# Changing a minibinder against TusE, one round at a time

Our target is the bacterial sulfurtransferase TusE: MAQLKVGDFSLDLDEDGFIQQPEKWDKNVALALAETEGVNELSEKHWKLVNYLREYYQKFGVAPMIRKVCKDTNMKLNEIYELFPSGPAKGACKVAGLPKPTGCV

We start from this 73-residue minibinder: SRRMLMNTLYELHEDVVEVMDEDKLPYYDEILFHLGSYSNREKRRIIRSFRRAVRENRRRKGLPPSPVAEANQ

Modelled complex:
Amino acid sequence: MAQLKVGDFSLDLDEDGFIQQPEKWDKNVALALAETEGVNELSEKHWKLVNYLREYYQKFGVAPMIRKVCKDTNMKLNEIYELFPSGPAKGACKVAGLPKPTGCV
Amino acid sequence: SRRMLMNTLYELHEDVVEVMDEDKLPYYDEILFHLGSYSNREKRRIIRSFRRAVRENRRRKGLPPSPVAEANQ
């Protein structure tokens, strides 16, 4: 099991780099995950997307449709991929500490 | 190139949202949500499929052809 090192502690990662202890997620964990995706800083737009995904998942138990993400964050699809080159699933959801989305395996 | 394929898909997304029936949108959203997981060969296949669907639906609705959907490589 791969490990994500966050200061003095570590979290388990699955094969695709998703944390296995989502309850331990915080802003430092998010930054560490972002670094694994080549994202060295989480700008205001990065946080807007990450927070949106977390809030949606907490409320509905599933990831939102990309059309809904774009509408609610006022971002176009290309902007999401610029923020997270791996995309909303393997990029933004991973950094947000959410379960691996099930739609495309 | 990957950048060219991604730019084509970003533009096709706008056409898909504009012309596809509501019951078809979840299929396209799922694909677009996971674009980073597809190879360039798979992206080209997806582009061809999206172009066909957009052309057919625009024709059905009496809309002018989309430049992105009509482009062939």

Let's look at the site. The binder's first helix lies against target L77, N78 and Y81. Its second runs from target M65, I66 and R67, past Y81, to P88, A89 and the loop from P101 to C104.

Every structure and binding effect you'll meet is computed, and none is measured. Each round modifies the baseline, our best design so far.

## Y10A+E14P+E30L

This variant's predicted affinity for the target decreases, so we keep the starting design. Binder Y10 rests on target L77, N78 and Y81, E14 grazes K76, and E30 hydrogen-bonds to the G103 backbone. Afterwards, the binder cannot be placed reliably. Alanine removes a ring, proline strains a helix and leucine has no polar tip, but we can't separate their effects.

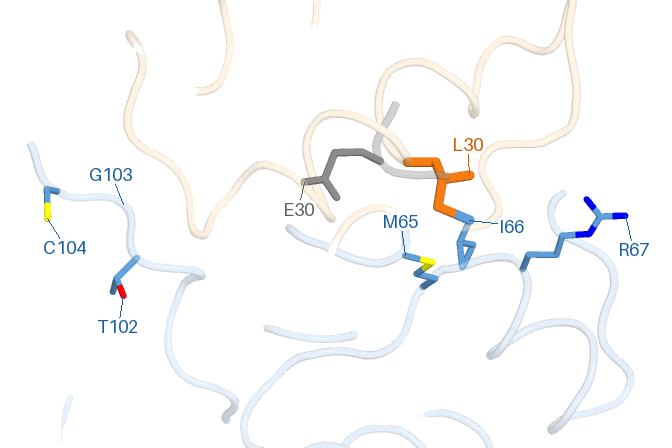
E30L near target G103 and C104, with the old side chain in gray, the new one in orange and the target's residues in blue. These views use one predicted model apiece and draw its polar contacts as dashes; the text counts only contacts that most of the models share.

## D29P

D29P probably impairs binding, and we drop it. In the second helix, binder D29 touches target M65, I66 and R67, making a salt bridge and a hydrogen bond with the last. The variant's position is uncertain. Plausibly, proline both removes those polar interactions and distorts the helix.

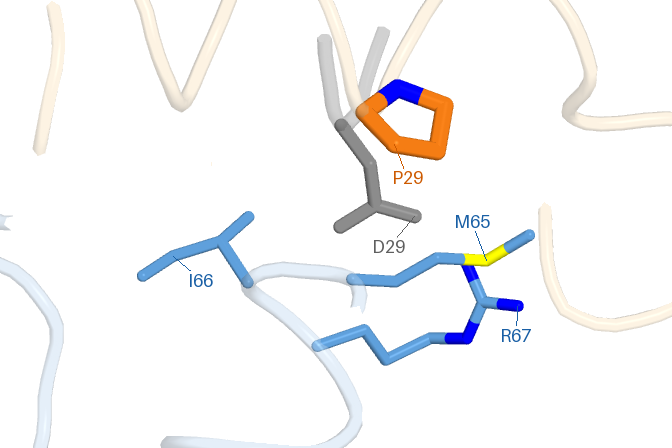
D29P, laid onto the earlier design's pose, beside target M65, I66 and R67.

## E14D

For E14D, the predicted strength of binding shrinks, and the baseline stands. Binder E14 only brushes target K76, yet the variant finds no dependable binding mode. Aspartate keeps the charge but suits helices less well; the contacts themselves explain little.

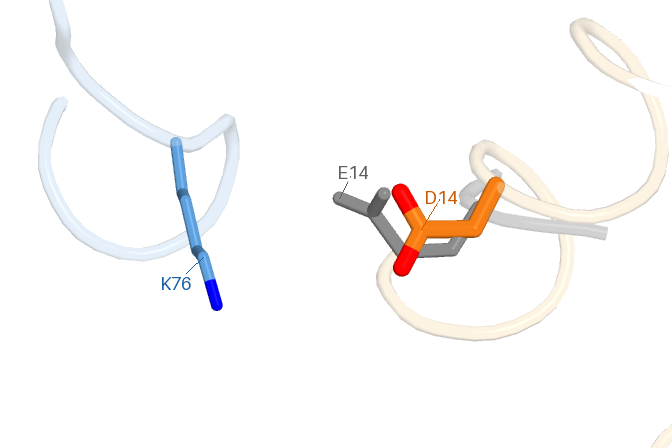
E14D near target K76.

## E30K+F33I+L35Y

Here binding is expected to decrease relative to the baseline, so we keep none of these changes. Binder E30 meets the target's G103 backbone, F33 nestles among I66, P88, A89 and P101, and L35 lies on Y81. With a charge reversed, a ring removed and a leucine enlarged, no clear arrangement emerges. Any of them could be responsible.

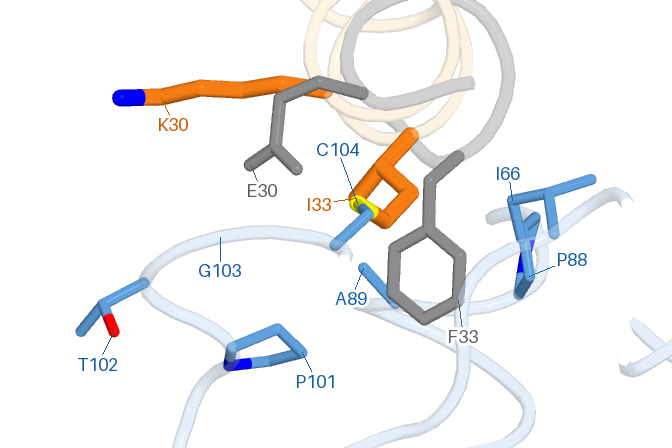
F33I and E30K with target I66, P88, A89, P101 and G103.

## R2L

R2L behaves as a compromised binder in the prediction, and arginine stays. Binder R2, at the start of the first helix, hardly reaches target P85. With leucine, the placement becomes doubtful. This spot may prefer a long polar side chain, though so faint a contact is thin evidence.

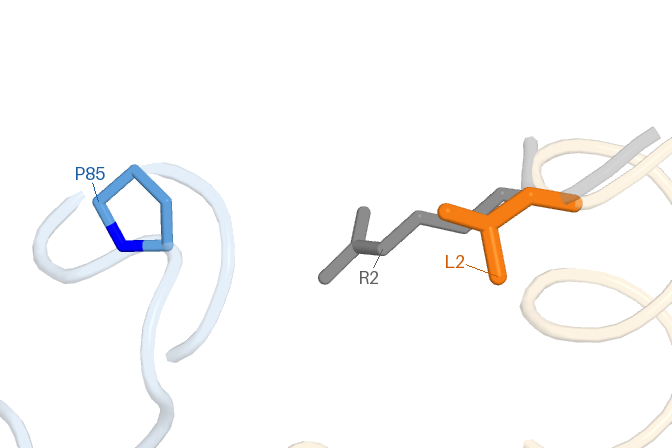
R2L near target P85.

## S37E

With S37E, the modelled binder appears to hold the target more tightly, and this becomes our baseline. Binder S37, at the end of the second helix, scarcely touches target K90, while glutamate lies against it. Greater reach and an opposite charge may outweigh what binder H34 loses: its packing on target A89 and its hydrogen bond to the C104 backbone.

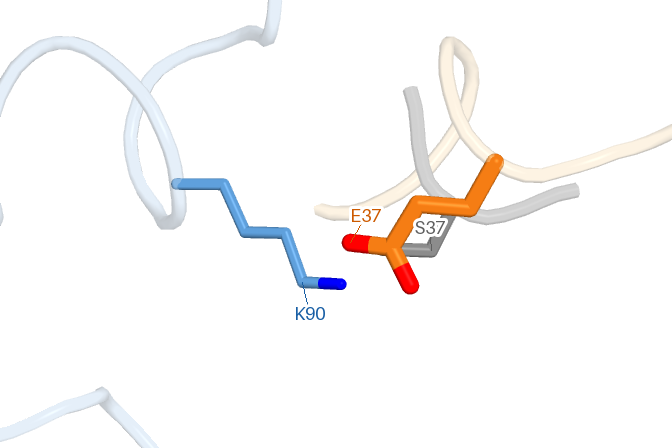
S37E beside target K90.

## H34I

The H34I variant's computed affinity falls sharply, so we set it aside. Binder H34 now only skims target Y81, A89 and P101, yet isoleucine leaves no trustworthy fit. Perhaps a greasy side chain that branches next to the backbone is awkward in this helix.

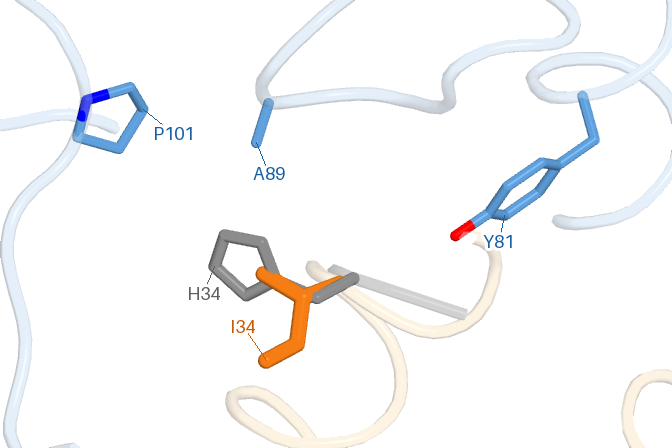
H34I near target Y81, A89 and P101.

## E22D

E22D probably makes little difference to predicted binding, and we keep glutamate. In this baseline, binder E22 forms a salt bridge with target R67. The shorter aspartate holds no lasting contact, while binder F33 picks up target C93. Either the bridge contributes little or the new packing compensates.

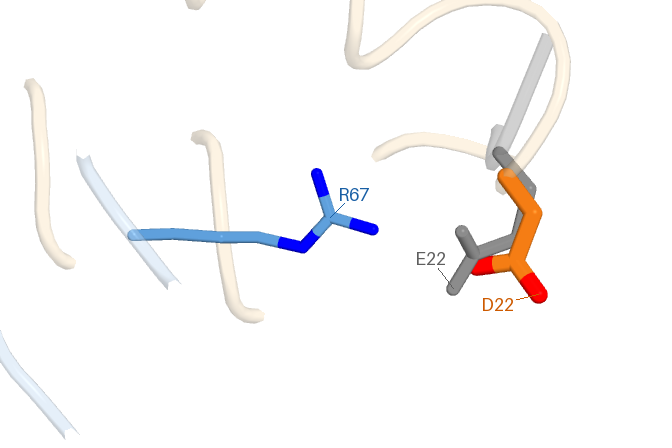
E22D near target R67.

## H13M+H34I+L35S

For this variant, predicted binding strength shrinks greatly, and we move on without it. Binder H13 leans on target L77, H34 makes glancing contacts, and L35 both packs against Y81 and hydrogen-bonds to it through the binder's backbone. The variant has no convincing placement. H34I alone gave a large drop, so we learn little about its companions.

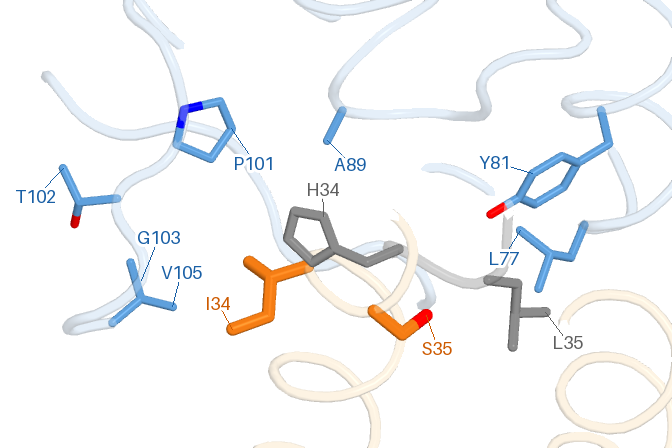
H34I and L35S near target L77, Y81, A89 and P101.

## E30N

With E30N, binding is expected to increase over the baseline, and we carry it forward. Binder E30 by now has only a marginal contact with target G103. Asparagine sits against that glycine and hydrogen-bonds to its backbone. A short, neutral amide, able to donate or accept a hydrogen bond, seems well matched to this loop.

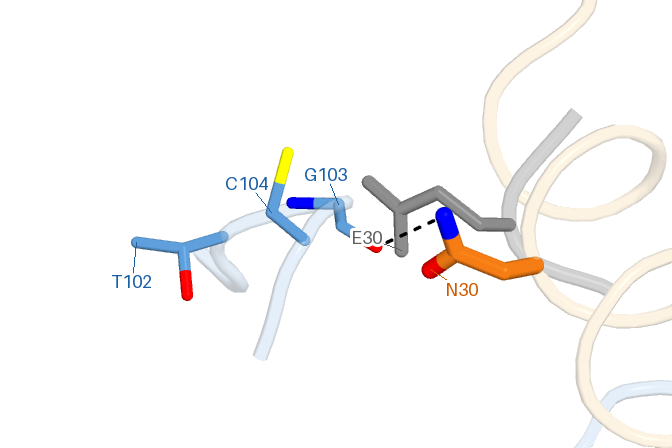
E30N beside target T102, G103 and C104.

## E14K

E14K comes out as a weaker predicted binder, so glutamate remains. Neither residue keeps a contact with the target. Elsewhere, binder N30 gains a hydrogen bond to the target's C104 backbone, and binder D29 loses its salt bridge to R67. Lysine might be repelled by target K76, but charge can't explain the earlier E14D result.

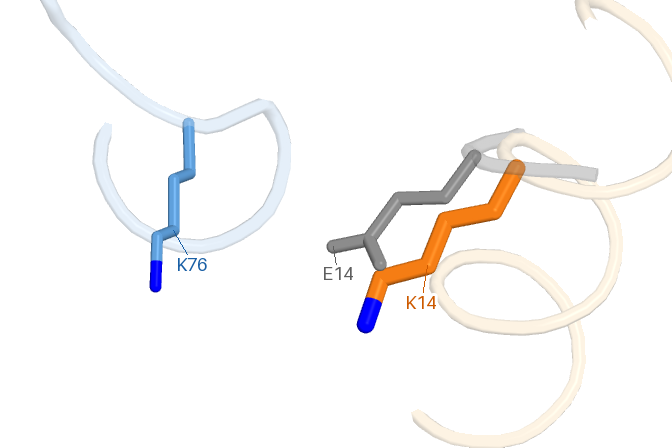
E14K near target K76.

## H13M

With H13M, the binder appears in the model to bind less tightly, and we leave it behind. Histidine rests on target L77, whereas methionine contacts R67. Binder E22 and D29 lose their salt bridges to R67, and L25 loses its packing there. New hydrogen bonds, from binder R2 to target P85 and binder G36 to Y81, apparently don't compensate. The flexible methionine may unsettle R67 while abandoning L77.

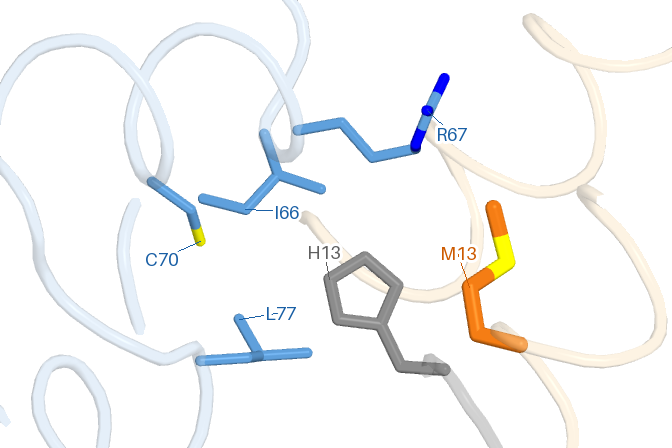
H13M among target I66, R67, C70 and L77.

## L35N

The L35N variant's predicted affinity drops steeply, and the baseline is unchanged. Binder L35 covers target Y81, and with asparagine the complex is no longer well defined. Asparagine could still supply the backbone hydrogen bond, so the likelier loss is the hydrophobic side chain against the ring.

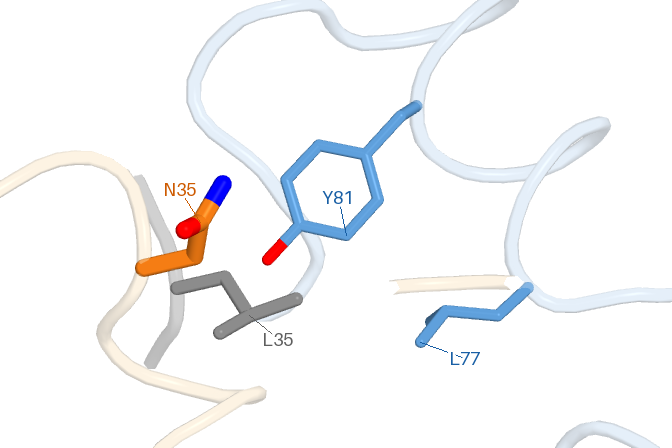
L35N beside target L77 and Y81.

## H34N

H34N probably leaves predicted binding about where it was, and histidine stays. In this baseline, binder H34 touches target P101. Asparagine merely grazes Y81 and A89, while binder N30 adds a hydrogen bond to the target's C104 backbone. Recall the isoleucine: polarity or shape may matter more here than the P101 contact.

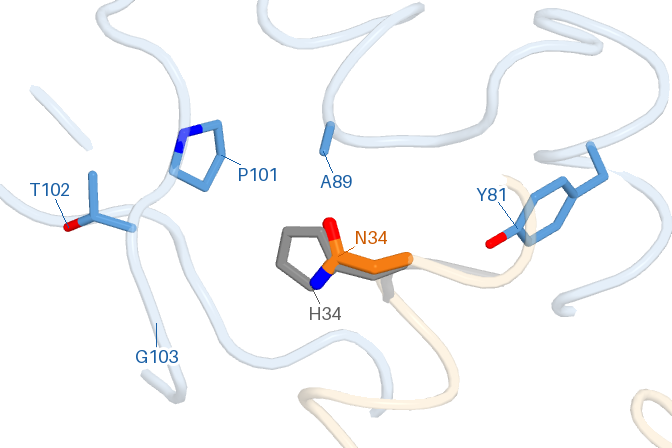
H34N near target Y81, A89 and P101.

## L32F

For L32F, the computed strength of binding grows substantially, giving us a new baseline. Binder position 32, in the second helix, keeps both its packing on target L77 and its backbone hydrogen bond to Y81. With the partners unchanged, we can only infer that the larger ring fills this hydrophobic space better. Notice that binder D29 loses its salt bridge to target R67, so that bridge looks dispensable.

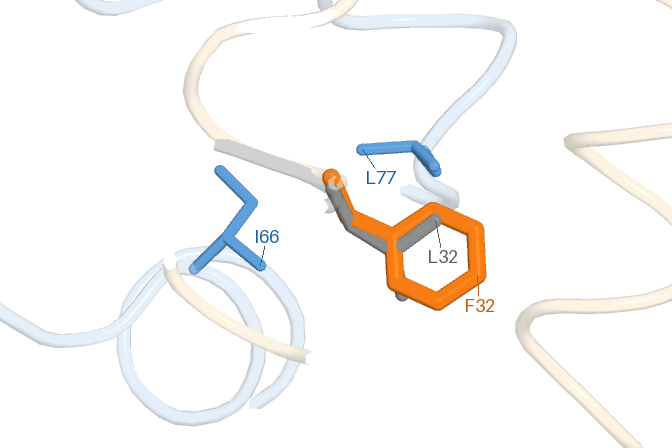
L32F beside target I66 and L77.

## T8I

With T8I, binding is expected to stay level with the baseline, so we don't adopt it this round. Neither threonine nor isoleucine at this position in the binder's first helix engages the target, which fits the outcome.

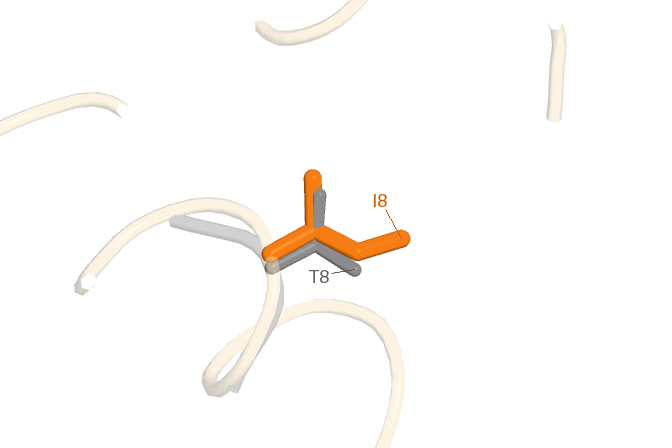
T8I, with no target residue close enough to draw.

## T8I+H13F+R58M

This variant behaves as an improved binder in the prediction, and we keep all three changes. Binder H13 contacts only target L77, while phenylalanine reaches I66, R67, C70 and L77. Unlike methionine, the flat ring retains L77 as it spreads across this largely hydrophobic patch. Binder position 8 and position 58, in the third helix, stay off the target. T8I was neutral alone, so H13F is the likeliest contributor, but it is never tested apart from R58M.

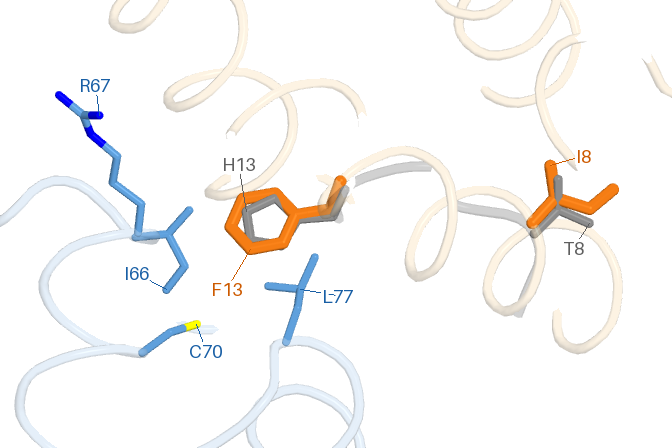
H13F and T8I, with target I66, R67, C70 and L77.

## What TusE asks of a binder

Our best design carries T8I+H13F+E30N+L32F+S37E+R58M: SRRMLMNILYELFEDVVEVMDEDKLPYYDNIFFHLGEYSNREKRRIIRSFRRAVRENMRRKGLPPSPVAEANQ

It is predicted to bind far better than the starting design, and its interface is modelled with confidence.

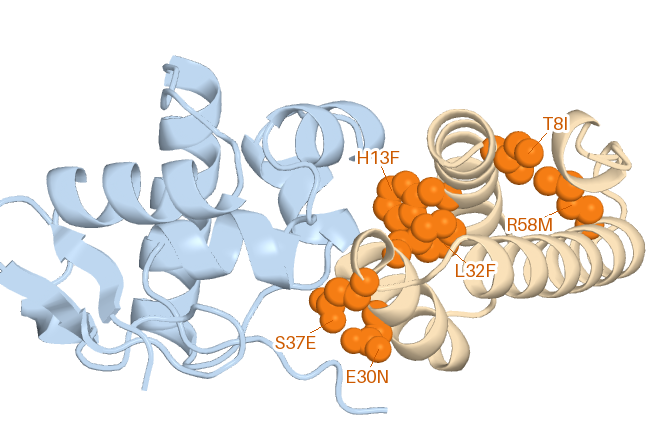
The whole final complex, with the target in pale blue, the binder in pale orange and the changed side chains as orange spheres.

So what should you take away? The predictions favor a hydrophobic center: phenylalanine at binder position 32 against target L77, probably another at 13 reaching I66 and C70, and leucine at 35 against Y81. Binder M6, Y10 and F33 complete that surface, though none is tested alone. The binder's backbone at 32, 33 and 35 hydrogen-bonds to target Y81.

Around that center, they favor polar side chains: asparagine at binder position 30 for the target's G103 backbone, glutamate at 37 beside K90, and histidine or asparagine at 34. Binder D29 hydrogen-bonds to the backbone of target I66 and R67, while individual salt bridges to R67 seem negotiable.

Finally, the predictions argue against proline at binder position 29, isoleucine at 34, asparagine at 35 and methionine at 13. They also favor leaving binder R2 and E14 alone, a reminder that residues with little target contact can still matter.